A histidine sits among small, greasy residues on one helix of the target, and it gives this site its character: a side chain that can hydrogen-bond, surrounded by places that only want packing. The target is an AMP-binding protein from Paraburkholderia sediminicola, possibly one domain of it, and the binder is a nanobody. Nothing here is measured in the lab: the structures and the effects on binding are all computed.

Target sequence: RVALPFEPVTVSIEAQARVRPDAIAVCCEGESLTYAQLDAWSNRIAHRLVALGVQRDERVGVSLERSCALAAALLGVLKAGGAYVPLDPSYPAGRLSAMIADAGVQRVVLQEPDPVFDGCEPV
Starting nanobody: EVQLVESGGGLVQTGGSLRLSCTASGSTFRFLIMGWYRQVPGTQYELVAGISLFDNTDYEDSVKGRFTISRDNAKNTLYLQMNSLKPEDTGMYYCAGYSSASRSTSWGQGTQVTVSS

Modelled complex:
Amino acid sequence: RVALPFEPVTVSIEAQARVRPDAIAVCCEGESLTYAQLDAWSNRIAHRLVALGVQRDERVGVSLERSCALAAALLGVLKAGGAYVPLDPSYPAGRLSAMIADAGVQRVVLQEPDPVFDGCEPV
Amino acid sequence: EVQLVESGGGLVQTGGSLRLSCTASGSTFRFLIMGWYRQVPGTQYELVAGISLFDNTDYEDSVKGRFTISRDNAKNTLYLQMNSLKPEDTGMYYCAGYSSASRSTSWGQGTQVTVSS
Repeated sequence: RVALPFEPVTVSIEAQARVRPDAIAVCCEGESLTYAQLDAWSNRIAHRLVALGVQRDERVGVSLERSCALAAALLGVLKAGGAYVPLDPSYPAGRLSAMIADAGVQRVVLQEPDPVFDGCEPV
Repeated sequence: EVQLVESGGGLVQTGGSLRLSCTASGSTFRFLIMGWYRQVPGTQYELVAGISLFDNTDYEDSVKGRFTISRDNAKNTLYLQMNSLKPEDTGMYYCAGYSSASRSTSWGQGTQVTVSS
């Protein structure tokens, strides 16, 4: 899969949600989302980020295990104009803290609370 | 680029209704993902209701069944019908629209809604 320089992945996925809403967009370990479901979930995340005041190109951490939720969160961050920073929850806390500091992450999409992110606003 | 202007706010008694409007200019309205937000004292904005490009809606729990978001692409206008208003609905209401293509968000200047006891 190769994206053209002029067509963001968010635009491509939105177009597929219009044309083929019931087609499967993402699969992960026995779960799946159609394009309609992915669009709806990612829009909900994007609405929340907009409410929090996410700035254009702001680094937003995403600390979720591999799942359909991860796909929706990454797309939601992009839709809101942010730039996601993957923060694998299996990494040691020291590594995560360094990544947060180096990228300037102020907001993190979390599945469960974790003290390593206490300095960040949860999404 | 996109400019959004809210209207329809005002003073209303508990149990009353208001219809907020948000009119867009200078852009292609039908490609915006849009929502109504309100400013809660001491915090930033909270989503009240959102609407997708395919008219899928999302509502804050406290307004479900009372508020309805809709839009009219021919008039470049987003609406929020607010029924059964309560004093806790009082606040400044803003519309916002964003496009993933432009990766930017536009906000209106807000319209005040005040619900008296």

Numbering runs straight along each chain, so it doesn't follow the usual antibody schemes. The histidine is the target's H47, with A46, V50 and A51 close by. In the starting model, the binder's framework residues Y37, L47 and W107 pack on this patch, and Y98 from CDR3 packs there too and hydrogen-bonds to H47. Charged target residues lie around it: E14, R18, R44 and D57. Binder L53 rests on E14, F54 on A17 and R18, and D58 on R44, all from CDR2. In CDR3, S100 reaches T10, K79 and E14, while R103 forms a salt bridge with D57.

The first design carries D58V. D58 sits in CDR2 and packs on the target's R44. If the binder is given D58V, it will likely bind the target far worse. The model finds no reliable placement for V58, so there are no new contacts to read. A likely reason is charge: valine can't offer R44 the negative partner that aspartate does. The starting nanobody remains the best design so far.

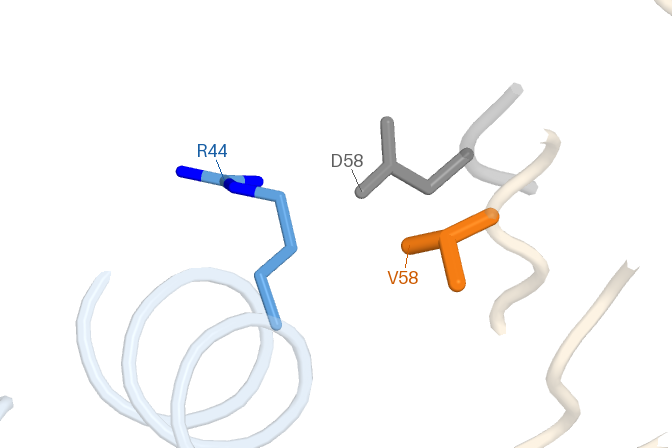
D58V in CDR2 beside the target's R44, with the old side chain gray, the new one orange and the target blue. Only one of the repeated predictions is pictured each time, with dashes for its possible hydrogen bonds; the discussion ignores those that don't recur across predictions.

The next design carries R103Q. In CDR3, R103 forms a salt bridge with the target's D57, hydrogen-bonds to the backbone of G81 and packs on G81. After R103Q, the binder is predicted to hold on to the target far more loosely than the best design so far does. Q103 has no dependable pose either. Glutamine is polar but uncharged, so the loss of the ionic pair with D57 probably matters. The mutation is dropped.

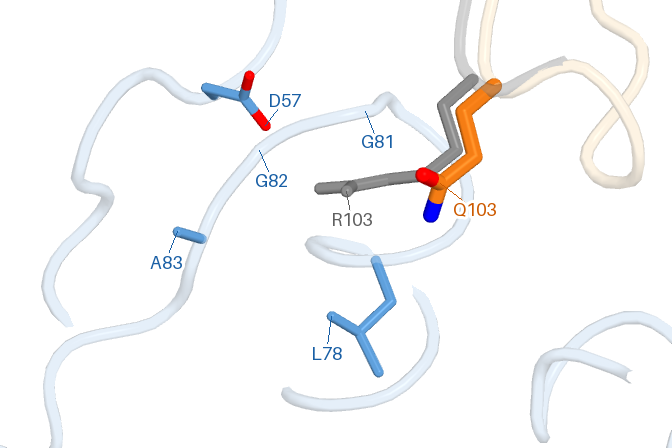
R103Q in CDR3, shown with the target's D57, L78, G81, G82 and A83.

F54R changes a CDR2 residue whose aromatic ring packs on the target's A17 and R18. What F54R does, basically, is reduce predicted binding. It's a plain loss, and the model gives no trustworthy position for R54. Arginine brings a positive charge towards R18, which is also positive, so repulsion may contribute. F54 stays.

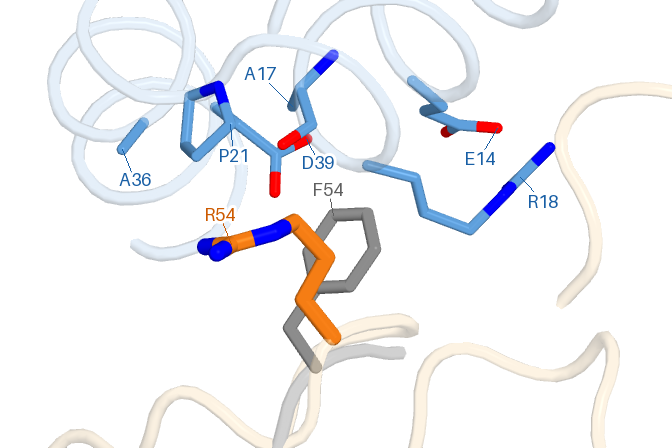
F54R in CDR2, shown with the target's E14, A17, R18, P21, A36 and D39.

A101S adds a hydroxyl to a small CDR3 residue that makes only slight contact with the target's V11. After A101S, the binder will show predicted affinity about on par with the best design so far. S101 has no lasting contact with the target, and nearby Y98 loses its packing on K79. The original side chain contributes little here, which fits the small effect. A101 is kept.

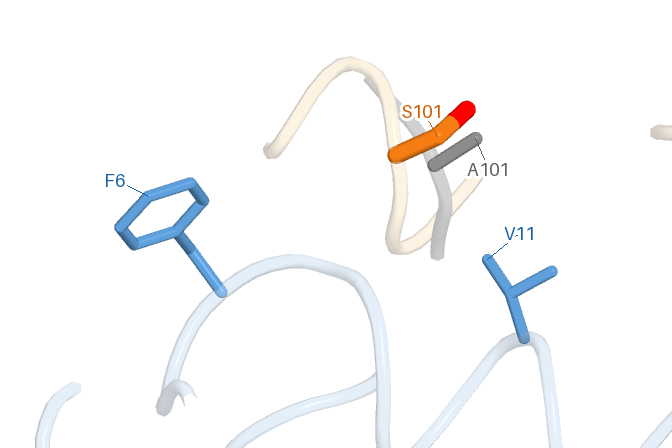
A101S in CDR3, shown with the target's F6 and V11.

F54G returns to the CDR2 position that packs on A17 and R18, this time removing the side chain altogether. If the binder is given F54G, it will likely bind the target far better. The backbone of G54 now hydrogen-bonds to E14, and the whole pose shifts. I33 in CDR1 gains packing on A46 and H47, and N56 gains a hydrogen bond to D39, while Y98 gives up its contacts with A46 and H47. Losing the bulk of phenylalanine may be what lets the binder resettle. F54G is carried forward as the new best design so far.

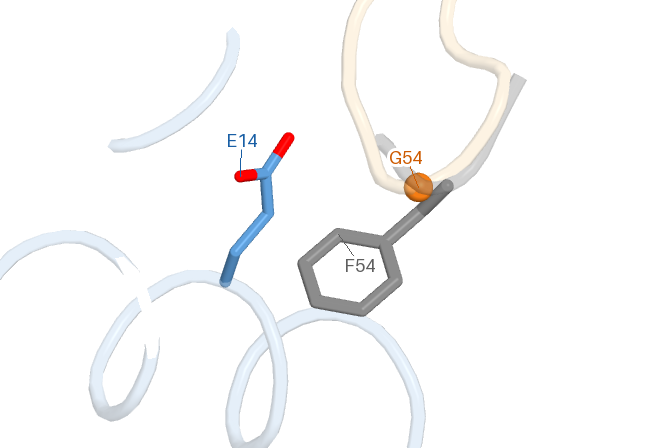
F54G in CDR2 beside the target's E14, with the old binder laid onto the new pose.

S100L is made on that design. S100, in CDR3, has no steady contact with the target in the shifted pose. After S100L, the binder is predicted to hold on to the target more loosely than the best design so far does. Yet L100 itself packs on T10, V11, E14 and K79, and Y98 gains V50. The cost may lie elsewhere: I33 loses A46 and H47, and Y37 loses its hydrogen bond to the backbone of H47. S100 is retained for now.

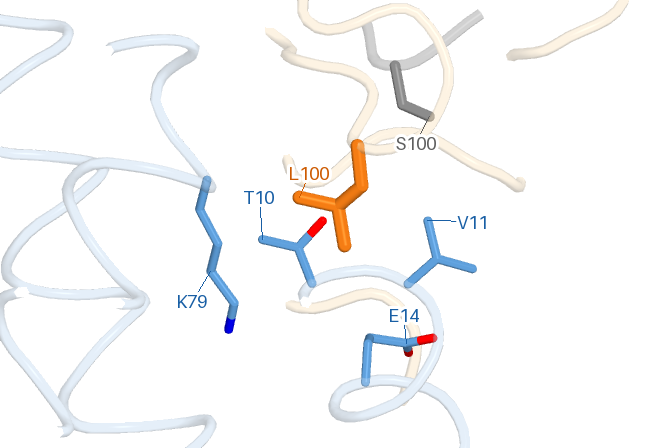
S100L in CDR3, shown with the target's T10, V11, E14 and K79.

D58V is tried in the new background, where D58 packs on H47 rather than R44. What D58V does, basically, is sharply reduce predicted binding. The model again can't place V58 with confidence. As in the starting nanobody, swapping a charged side chain for a greasy one is the likely problem. D58 stays.

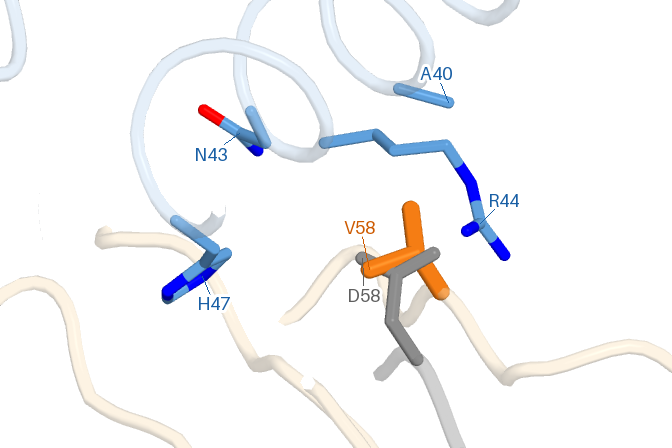
D58V in CDR2 after the pose shift, shown with the target's A40, N43, R44 and H47.

Y98I replaces a large CDR3 aromatic, which now packs on A80 and G81, with a smaller aliphatic residue. After Y98I, the binder will show a predicted gain in affinity over the best design so far. The pose shifts once more, and I98 packs on A46, H47 and V50. Y37 gains packing on H47, S100 gains a hydrogen bond to T10, and I33 moves from A46 and H47 to N43. The N56 bond to D39 is lost. Isoleucine's compact, greasy shape plausibly suits the helix patch better. Y98I joins F54G in the best design so far.

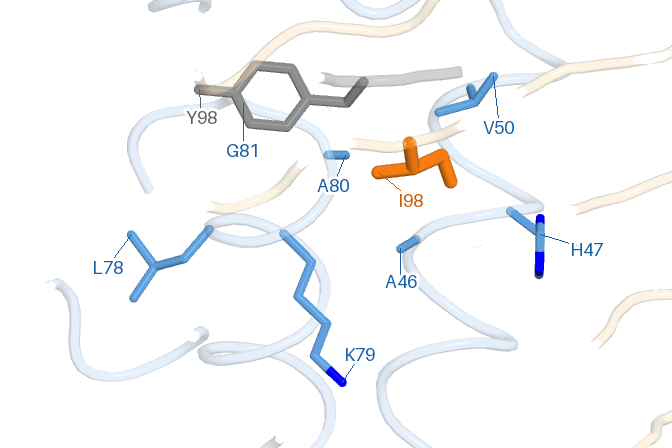
Y98I in CDR3, shown with the target's A46, H47, V50, L78, K79, A80 and G81.

S100L is made again, now alongside I98. Here S100 hydrogen-bonds to T10 and E14 and packs on T10 and K79. If the binder is given S100L, it will likely bind the target better. L100 packs on T10, V11, E14 and K79, although I98 lets go of A46 and H47. The added greasy surface, including contact with V11, probably outweighs the lost hydrogen bonds. The same mutation fared differently beside Y98, so its value seems to depend on its surroundings. It is carried forward.

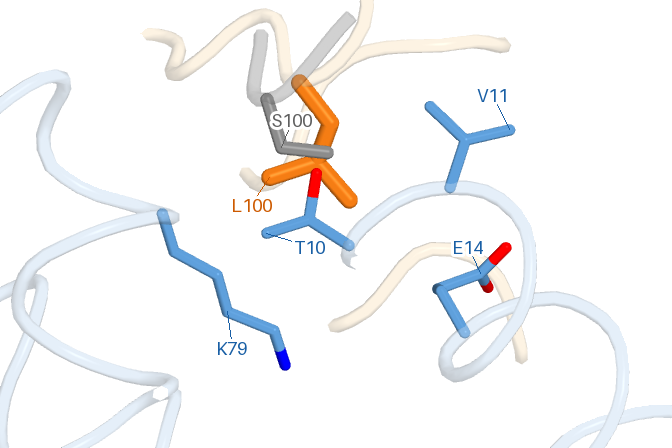
S100L in CDR3 beside I98, shown with the target's T10, V11, E14 and K79.

D58E lengthens the CDR2 acid, which now packs on R44 and forms a salt bridge with it. After D58E, the binder is predicted to hold on to the target about as tightly as the best design so far does. E58 only grazes N43, R44 and H47, and the salt bridge isn't seen. Keeping the negative charge near R44 may be enough to hold binding level. D58 remains.

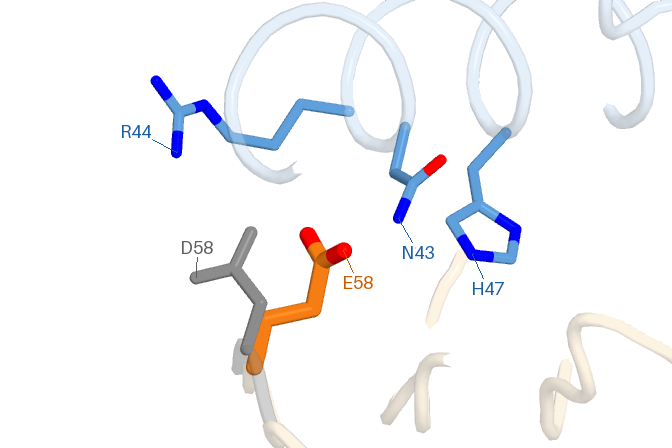
D58E in CDR2, shown with the target's N43, R44 and H47.

S52E puts an acid on a small CDR2 residue that lies lightly against D39 and N43. What S52E does, basically, is reduce predicted binding. E52 gains a hydrogen bond to N43 and packs on it, but I33 loses N43 and Y37 loses its packing on H47. The larger side chain may be displacing better neighbors. S52 is kept.

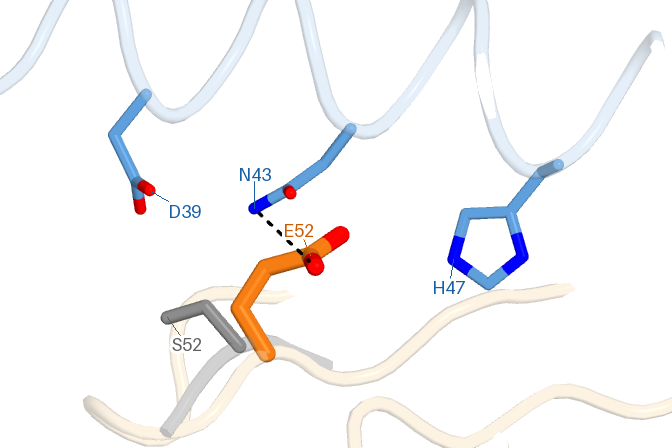
S52E in CDR2, shown with the target's D39, N43 and H47.

L53E changes the CDR2 leucine that packs on the target's E14. After L53E, the binder will show a predicted loss in affinity relative to the best design so far. E53 still packs on E14 and also reaches R18, but it sets one negative charge close to another at E14, and that repulsion is the likely cost. L53 stays.

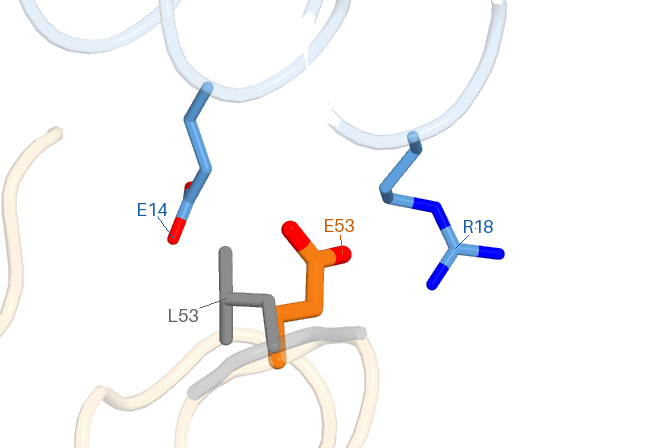
L53E in CDR2, shown with the target's E14 and R18.

R103W swaps the CDR3 arginine for a large aromatic. R103 still has its salt bridge with D57 and its contacts with G81, though it also sits near the like-charged R56. If the binder is given R103W, it will likely bind the target worse. W103 packs on P8, T10 and L78 and hydrogen-bonds to T10. The backbones of L100 and S102 also gain hydrogen bonds, to T10 and R56, while L100 loses V11. All that new contact doesn't seem to make up for the missing charge opposite D57. R103 is retained.

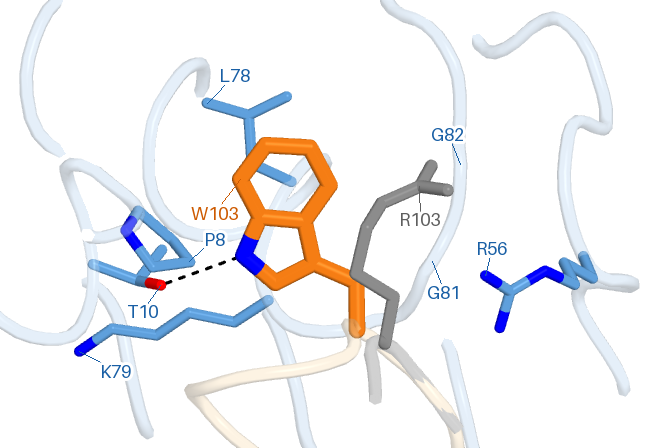
R103W in CDR3, shown with the target's P8, T10, R56, L78, K79, G81 and G82.

L53F keeps the CDR2 position greasy but makes it larger and aromatic, where L53 packs on E14. After L53F, the binder is predicted to hold on to the target more loosely than the best design so far does. F53 keeps the E14 contact, but L100 loses its own. The bigger ring may crowd its neighbor. The leucine stays.

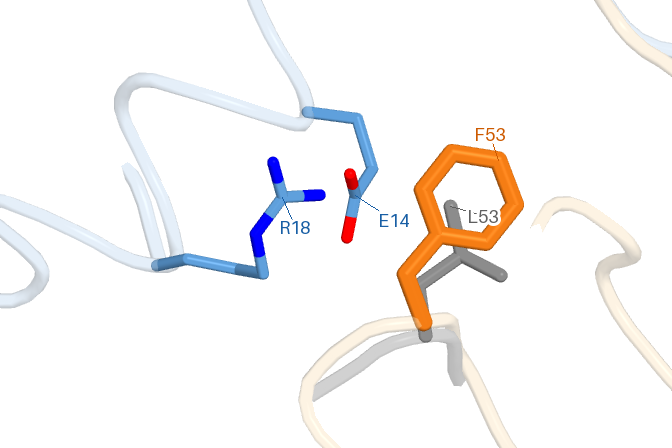
L53F in CDR2, shown with the target's E14 and R18.

S102D adds a negative charge in CDR3, at a residue that only brushes the target's R56. What S102D does, basically, is leave predicted binding about as it was. D102 still only brushes R56, and R103 loses its packing on G81. An opposite charge is little help without closer contact, it seems. S102 is kept.

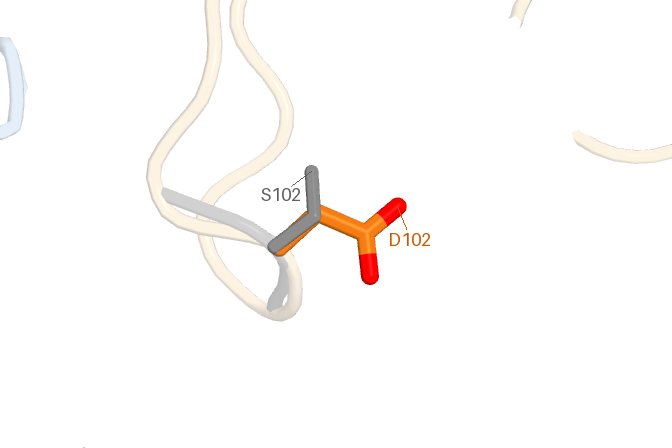
S102D in CDR3, where no target residue lies close enough to be drawn.

S52R puts a long, positive side chain at the CDR2 position that lightly touches D39 and N43. After S52R, the binder will show a large predicted loss in affinity relative to the best design so far. R52 packs on E14 and forms a salt bridge with it, so the contacts don't explain the result. Size is one possibility, since the larger glutamate also does poorly here. S52 remains.

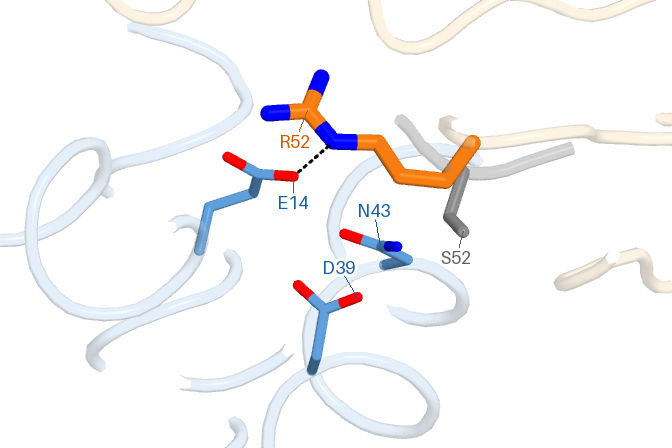
S52R in CDR2, shown with the target's E14, D39 and N43.

L100T trims the CDR3 leucine that packs on T10, V11, E14 and K79. If the binder is given L100T, it will likely bind the target worse. T100 keeps T10, E14 and K79 and gains a hydrogen bond to E14, but loses V11. A smaller, more polar side chain probably gives up useful greasy contact. L100 stays.

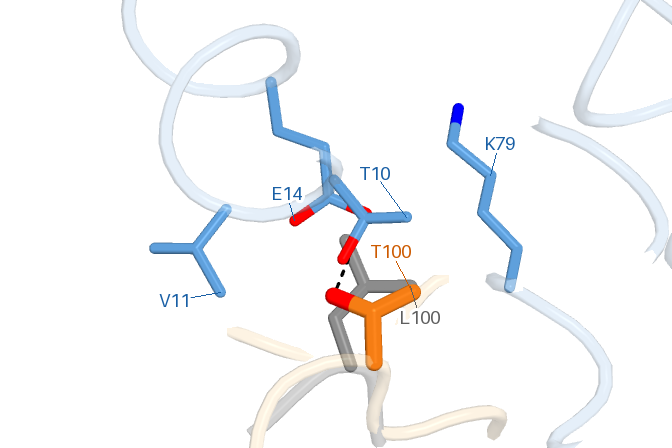
L100T in CDR3, shown with the target's T10, V11, E14 and K79.

The best design overall is therefore the starting nanobody with F54G/Y98I/S100L, and it is predicted to bind far better than the start.

Final nanobody: EVQLVESGGGLVQTGGSLRLSCTASGSTFRFLIMGWYRQVPGTQYELVAGISLGDNTDYEDSVKGRFTISRDNAKNTLYLQMNSLKPEDTGMYYCAGISLASRSTSWGQGTQVTVSS

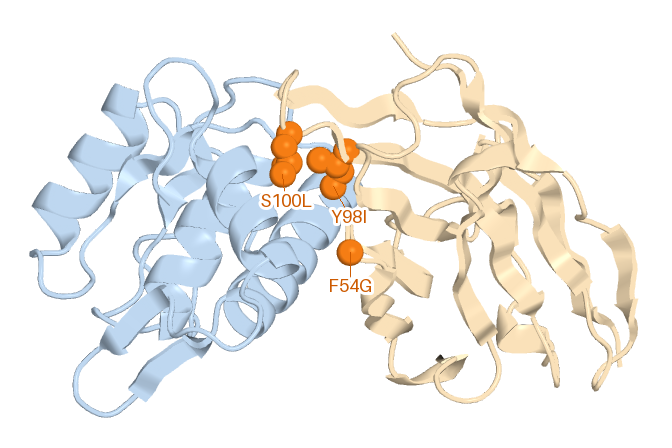
The whole final complex, with the target pale blue, the binder pale orange and the side chains changed from the start, F54G/Y98I/S100L, as orange spheres.

What this target wants from a binder, as far as the predictions go, is a greasy center with well-placed charges around it. Y37, L47 and W107 cover H47, V50 and A51 in the final model, but no mutation tests them, so their importance is inferred from contacts alone. Position 98 favors compact, greasy isoleucine over tyrosine. Position 100 favors leucine over serine or threonine once I98 is in place; beside Y98, leucine is predicted to hurt.

At position 103, the predictions favor arginine opposite D57: neither a polar, uncharged side chain nor a large aromatic replaces it. Position 58 wants an acid near R44. Aspartate and glutamate come out about level, while valine does badly in both backgrounds tried.

The rest of CDR2 rewards restraint. Glycine is strongly favored at 54 over phenylalanine, and arginine is worse still. Leucine is best of those tried at 53, where an acid meets E14 and a larger ring brings no gain. Serine at 52 is best left small, even when a longer side chain finds a partner. Positions 101 and 102 matter little in the changes tried. The habit to avoid is counting a new hydrogen bond or salt bridge as a gain before checking what the neighboring residues lose.